The target is a peptidase inhibitor family I36 protein from *Micromonospora endophytica*, possibly just one domain of it.

Target sequence: MTAAAGVQAAPASDFAAQAKAAGLSTTDAKALQKRVDKALAETGGTQIAANKIDLKGATLTLVVPGEKHVRNLSRSGTAQLPLYYCNLYYFCAYTNPGQTGDMLALYFCNRIYNLPSYFSTGGSWVNNQTKGTQARLYYVAGGSVLTRPALSSEGNWNWVPYSSIRACT

Starting nanobody binder, numbered sequentially from its first residue: QVQLQESGGGLVQAGGSLRLSCAASGSSLTIARGGWYRQAPGKQREFVAISYRDIGYYAGSVKGRFTISRDNAKNTVYLQMNSLEPEDTAVYYCNVRFGPRYYWGQGTQVTVSA

Predicted structure:
Amino acid sequence: MTAAAGVQAAPASDFAAQAKAAGLSTTDAKALQKRVDKALAETGGTQIAANKIDLKGATLTLVVPGEKHVRNLSRSGTAQLPLYYCNLYYFCAYTNPGQTGDMLALYFCNRIYNLPSYFSTGGSWVNNQTKGTQARLYYVAGGSVLTRPALSSEGNWNWVPYSSIRACT
Amino acid sequence: QVQLQESGGGLVQAGGSLRLSCAASGSSLTIARGGWYRQAPGKQREFVAISYRDIGYYAGSVKGRFTISRDNAKNTVYLQMNSLEPEDTAVYYCNVRFGPRYYWGQGTQVTVSA
């Protein structure tokens, strides 16, 4: 009996075709899928695009190889760059400075989401929630701290001490 | 179930060295993140060192003196502690992540005498 049955990824050919339509080479699409598979093992959830995981009230979007910012990989083929800015009412955590790299976007209130283990010293975040709302960051060692209230951001953030985030209560 | 076995603690004079080990068993997964934390009497548990993909990150108070490493084949995390100071006296806890969960060791005492 494996836990893999609880993670229902779409067929790999569907996401590979999506990646190809978005301009990725076969090599880059395979590299991206390996990153997604590792992230799924750490976060759970369901893959919903070649570069996106649904976490039920949050999404994790992975940057395409060679790019700084996340974008949507739409099967419609539209050449829109995805908006890497944090959506209104969300709290967004990024792996790299200045809202670059992979993005964990939280939109359910009062739910705790684990940070992937690769969120490290050069991250960033945006608190674009309702004005005055504070996200709570939980330490791996126990305890927590509140962010500055929305609307706020940190362009260079050390994620290493933290295990998880609650966007609001 | 995941179990962590810590070893290597003890009593040492200031300036001395110790090497802590933390062997993890009970998981088929590779360690996603390994680390060491410590707690001195009357204080909260504090970060010491974390290993990511063979890159170490350290608390400012131990940088340059401590080195974290790991052996993924043995699911074991190490902390080499050099130039020990009395302020390093604490219970040291191993912390590892497998998949979505963090696990803690029982702690090993390190005592550094003046």

Structures and outcomes alike are computed here: a model's estimate of the interface, not a lab assay, settles each verdict, and whether any of these designs really binds is unknown.

### R to Q at position 33

Verdict on swapping R to Q at position 33 of the starting design? Detrimental, and by a large margin, according to the prediction. R33 sits in CDR1, where it lies against the target's S117 and its side chain hydrogen-bonds to the backbone of V160. With Q33, the model no longer settles on a trustworthy placement, so there are no new contacts to read. A likely reason is that Q, though polar, is shorter and uncharged, and replaces R's reach poorly. The starting design remains the best design so far.

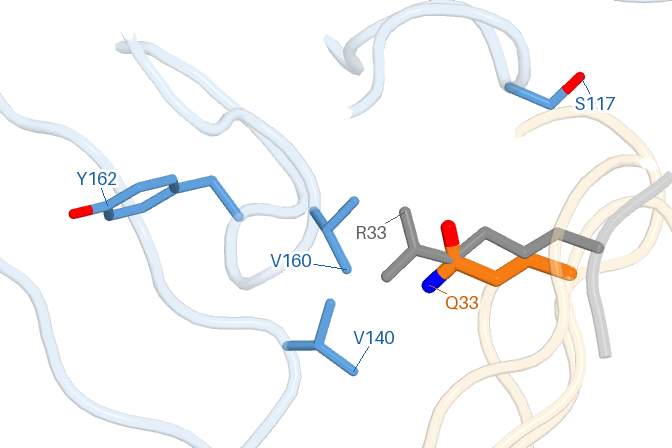
R to Q at position 33, near the target's S117 and V160, with the old side chain in gray, the new one in orange and the target's residues in blue. Each close-up shows one of several predicted models, with close polar atoms joined by dashes; the text counts only contacts that most of the models share.

### G to Y at position 99

Would you be so kind as to tell me whether the candidate with G to Y at position 99 binds more tightly or more loosely than the best design so far? More loosely, the model predicts. G99 is in CDR3, close to the target's A41 and E42 but making only slight contact. Once Y is there, the predicted complex becomes too uncertain to interpret. Perhaps a large aromatic side chain is simply too bulky where there was none before. The swap is dropped.

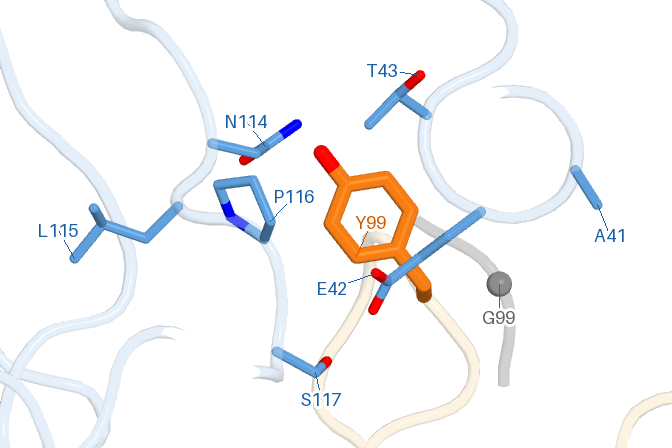
G to Y at position 99, beside the target's A41 and E42.

### N to S at position 95

Evaluate N to S at position 95: better binder, worse binder, or equivalent? Equivalent, as far as the prediction can tell. N95, in CDR3, just grazes the target's V140, and S95 does the same. Elsewhere the binder's R33 gains side-chain hydrogen bonds to the backbone of S117 and F119, and its Y57 gains one to S120. The contacts don't explain why these extras bring no predicted gain. With so little contact at position 95 itself, a mild polar-for-polar swap probably has little to disturb. It is not carried forward.

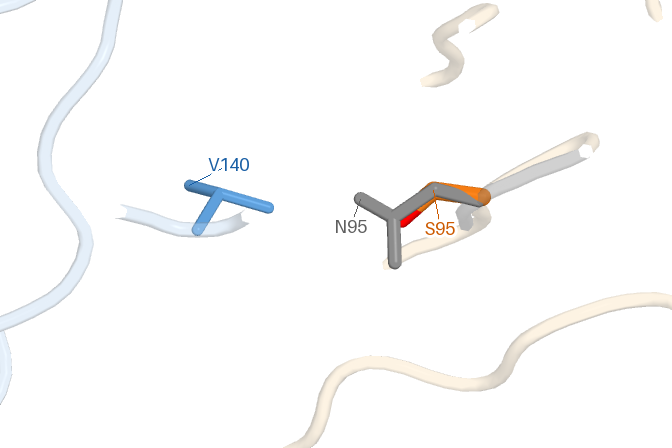
N to S at position 95, with the target's V140.

### R to F at position 97, Y to L at position 102

True or false: with R to F at position 97 and Y to L at position 102, the binder no longer binds the target as well as the best design so far? True; predicted binding is far weaker. Both residues belong to CDR3. R97 reaches the backbone of the target's E42 and L115 with side-chain hydrogen bonds, while Y102 rests against V140 and S163. The model can't place the changed complex with any assurance. Both swaps remove polar groups, which may matter here, but this pair can't say which loss does the harm. Neither is kept.

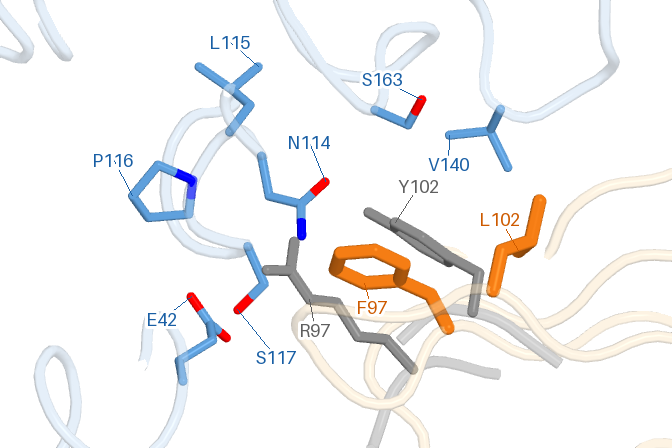
R to F at position 97 and Y to L at position 102, near the target's E42, L115, V140 and S163.

### Y to I at position 102

Thinking about Y to I at position 102 for the binder. Worth it? Probably not; a large fall in binding is predicted. This time Y102 changes alone, giving up its contacts with the target's V140 and S163 for a complex the model can't position reliably. I is greasy enough to suit V140, but it has no aromatic ring, and that may be what is missed. Y stays.

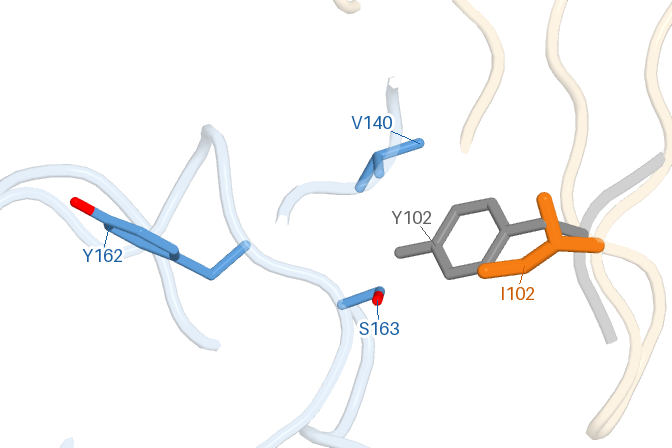
Y to I at position 102, laid onto the earlier design's pose, with the target's V140 and S163.

### Y to F at position 57, R to V at position 97

Does combining Y to F at position 57 with R to V at position 97 improve binding, or is it a liability? It's a liability, and a large one by the model's estimate. Y57, in CDR2, sits against the target's T121 and V160; R97 holds the backbone of E42 and L115 through its side chain. After the swaps, no dependable arrangement emerges. V cannot make R's side-chain hydrogen bonds, a plausible cause, although the F at position 57 could contribute too. Both are set aside.

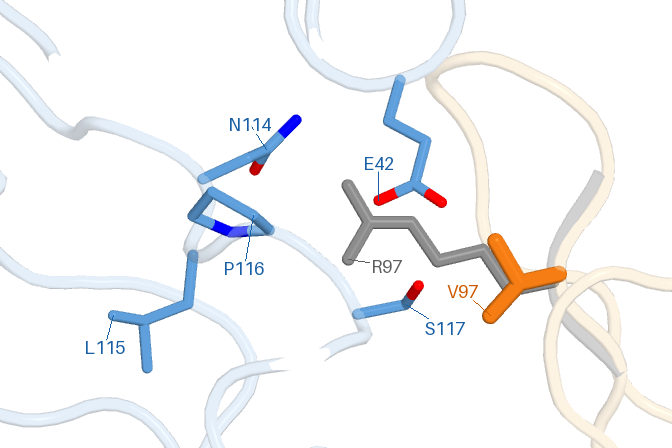
R to V at position 97, laid onto the earlier design's pose, near the target's E42 and L115.

### A to N at position 32

Verdict on A to N at position 32? Detrimental, with a steep predicted loss. A32, in CDR1, comes near the target's E42 and S117 without much contact. N32 leaves the model unsure how the two proteins meet. N is larger and more polar than A, so this spot may have little tolerance for added size or polarity. A32 is retained.

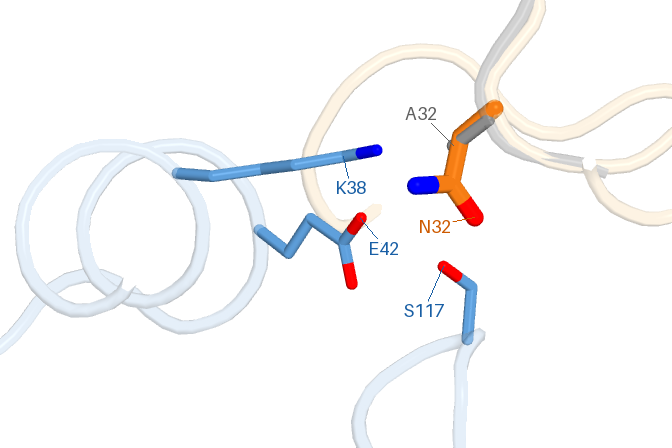
A to N at position 32, laid onto the earlier design's pose, near the target's E42 and S117.

### R to F at position 97

Would you be so kind as to tell me whether R to F at position 97, made alone, gives tighter or looser binding than the best design so far? Much looser, unfortunately, in the prediction. R97's side-chain hydrogen bonds to the backbone of the target's E42 and L115 have no counterpart in F, and the modelled pose is again unreliable. The likely lesson is that aromatic bulk doesn't replace a charged, hydrogen-bonding side chain here. It also shows that this swap is enough to sink a candidate without any change at position 102. R97 stays.

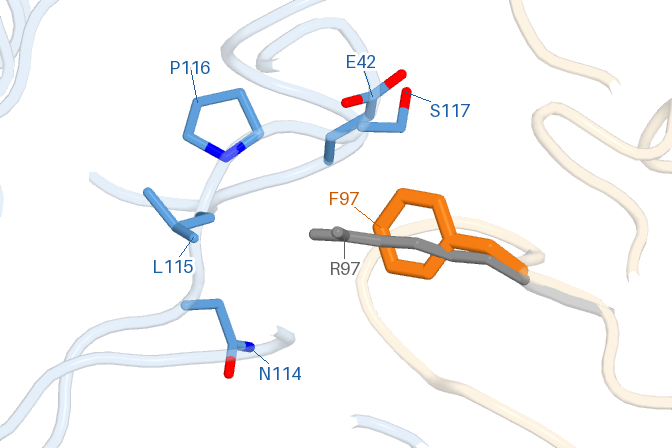
R to F at position 97, laid onto the earlier design's pose, near the target's E42 and L115.

### I to M at position 50, Y to T at position 57

Evaluate I to M at position 50 together with Y to T at position 57: better binder, worse binder, or equivalent? Better binder, with a large predicted gain. Both positions are in CDR2. M50 keeps I50's contact with the target's V160, while T57 keeps Y57's contact with V160 but gives up T121. The binder's R33 now adds side-chain hydrogen bonds to the backbone of S117 and F119. Those may help, but the same two bonds appeared with S95 without any predicted benefit, so they are not a full explanation. Credit belongs to the pair, and both swaps are carried forward in the new best design so far.

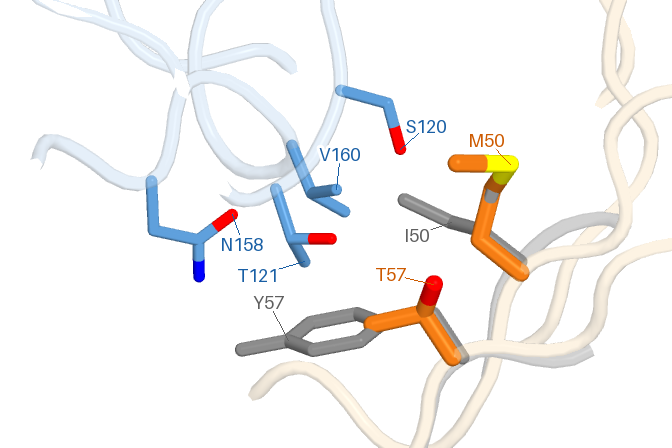
I to M at position 50 and Y to T at position 57, around the target's T121 and V160.

### G to I at position 99, Y to F at position 102

True or false: with G to I at position 99 and Y to F at position 102, the binder no longer binds the target as well as the best design so far? True; it is predicted to bind far less well. Yet I99 gains contact with the target's E42, and F102 still rests against V140 and S163. R97 even forms a salt bridge with E42 and a hydrogen bond to S117, though it no longer lies against S117. These contacts don't account for the drop. F lacks Y's hydroxyl and I is much bulkier than G, so either could be at fault. Both are dropped.

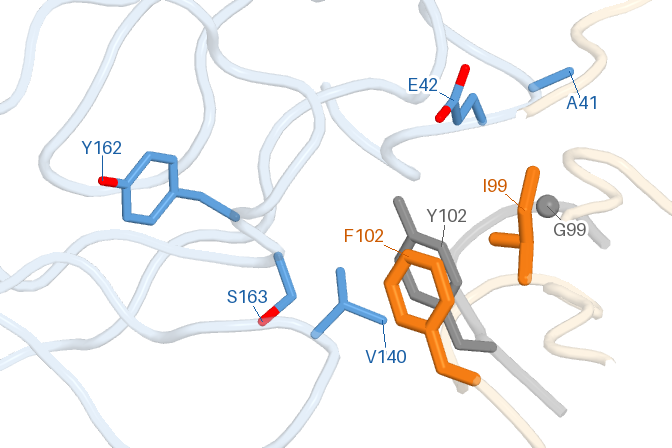
G to I at position 99 and Y to F at position 102, near the target's E42, V140 and S163.

### R to M at position 33

Thinking about R to M at position 33 for the binder. Worth it? Probably not; binding is predicted to fall sharply. In the best design so far, R33 lies against the target's S117 and its side chain hydrogen-bonds to the backbone of S117, F119 and V160. M33 yields no pose worth trusting. M is long and flexible but has neither the charge nor the hydrogen-bonding ability of R, which probably counts against it. R33 remains.

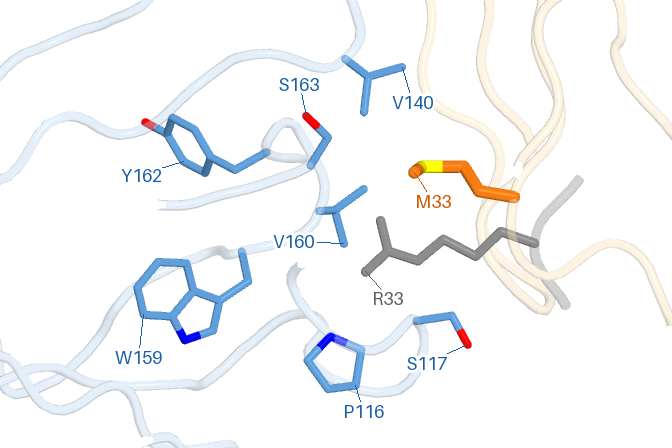
R to M at position 33, near the target's S117 and V160.

### R to E at position 53

Does R to E at position 53 improve binding, or is it a liability? It improves binding, the model predicts. R53, in CDR2, sits close to the target's K38, positive beside positive. E53 forms a salt bridge with K38 instead, and replacing repulsion with attraction is the likely reason for the gain. Y52 also picks up contact with S120. R33 loses its hydrogen bonds to the backbone of S117 and F119 but keeps the one to V160, and the prediction still favors the swap. E53 is carried forward.

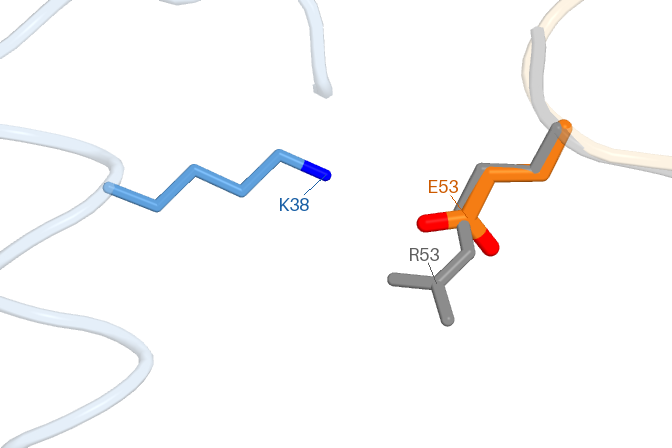
R to E at position 53, facing the target's K38.

### R to A at position 33

Verdict on R to A at position 33? Detrimental, by a wide predicted margin. R33 still lies against the target's S117 and hydrogen-bonds through its side chain to the backbone of V160. A is small and can do neither job in the same way, which probably explains why the model loses its grip on the pose. R33 stays.

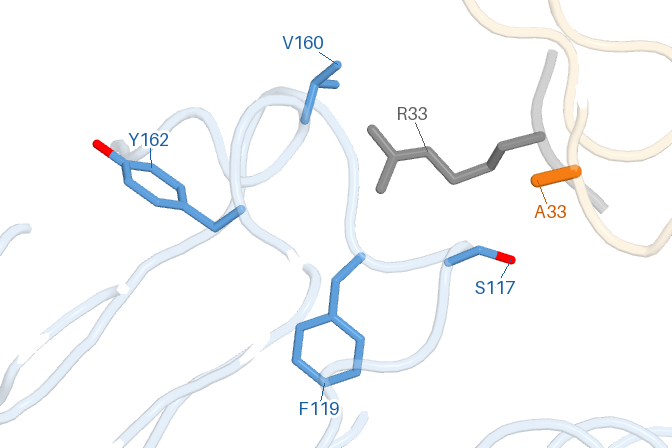
R to A at position 33, near the target's S117 and V160.

### Y to N at position 102

Would you be so kind as to tell me whether the candidate with Y to N at position 102 binds more tightly or more loosely than the best design so far? Far more loosely, by prediction. Here the new contacts can be read: where Y102 rests firmly against the target's V140 and S163, N102 only skims them. N is smaller and has no aromatic ring, so it likely covers V140 poorly. The swap is rejected.

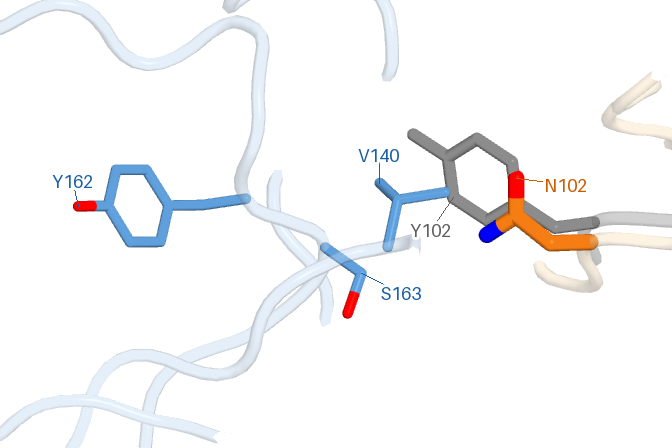
Y to N at position 102, with the target's V140 and S163.

### Y to S at position 52

Evaluate Y to S at position 52: better binder, worse binder, or equivalent? Better binder, in the model's view. Y52, in CDR2, lies against the target's S117, Y118 and S120. S52 gives up that broad contact for a side-chain hydrogen bond to the backbone of S117. Meanwhile the binder's A32 settles against E42 and its E53 against Y118. Perhaps the smaller side chain lets these neighbors come closer. S52 is carried forward, giving a new best design so far.

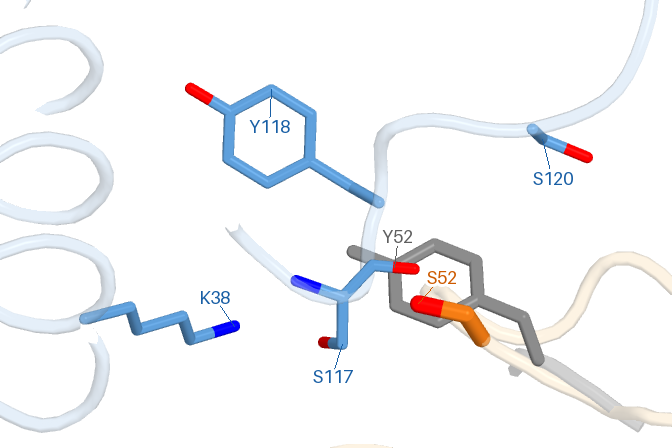
Y to S at position 52, near the target's S117, Y118 and S120.

### S to T at position 52, R to L at position 97

True or false: with S to T at position 52 and R to L at position 97, the binder no longer binds the target as well as the best design so far? True; a large loss is predicted. T52 touches S117 but lacks S52's hydrogen bond to its backbone. L97 also touches S117, but R97's salt bridge with E42 and side-chain hydrogen bonds to the backbone of E42 and L115 are gone. E53 loses Y118 as well, while P100 gains a backbone hydrogen bond to N114. The loss of R97's charge is a likely contributor, though the pair doesn't isolate it. Neither swap is kept.

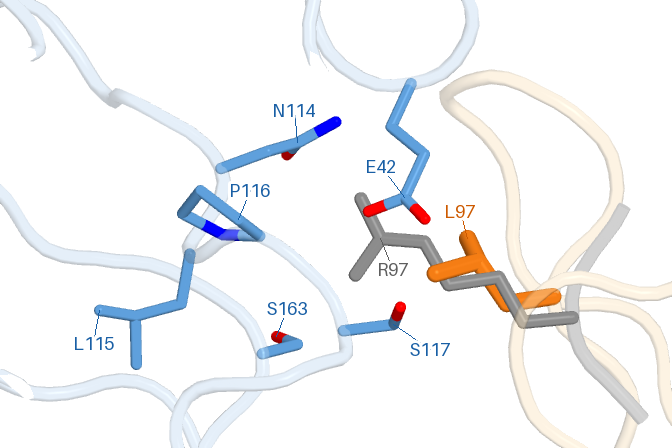
R to L at position 97, near the target's E42, L115 and S117.

### The design that comes out on top

The overall best is the candidate that carries M50, S52, E53 and T57, all in CDR2, and its predicted binding is far better than the starting design's.

Final binder sequence: QVQLQESGGGLVQAGGSLRLSCAASGSSLTIARGGWYRQAPGKQREFVAMSSEDIGTYAGSVKGRFTISRDNAKNTVYLQMNSLEPEDTAVYYCNVRFGPRYYWGQGTQVTVSA

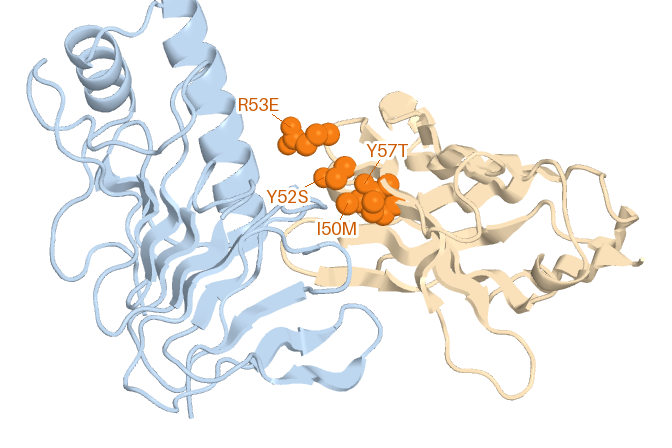
The whole final complex, with the target in pale blue, the binder in pale orange and the side chains that differ from the start as orange spheres.

### What this target wants from a binder

The predictions favor keeping R at positions 33 and 97. At 33, Q, M and A all fail badly, so the side chain should be long, charged and able to hydrogen-bond near S117 and V160. At 97, F fails alone, and V and L fail in company; a positive charge suits E42, and side-chain hydrogen bonds reach the backbone of E42 and L115.

Position 102 favors Y against V140 and S163. I and N fail alone, while the failures of L and F came with other swaps. Small residues look safest at 32 and 99: N is harmful at the first and Y at the second. Position 95 tolerates S.

CDR2 is where the gains are predicted. A negative side chain at 53 suits the positive K38, although in the final model its main contact is Y118. A small S at 52 can hydrogen-bond to the backbone of S117. M at 50 and T at 57 work as a pair beside V160, with their separate shares unknown. The framework residues Y37, F47 and W104 also cover V140, A141 and V160, but no swap tests them.

What to avoid, then, is positive charge facing K38, greasy replacements for R33 or R97, and bulk at position 99.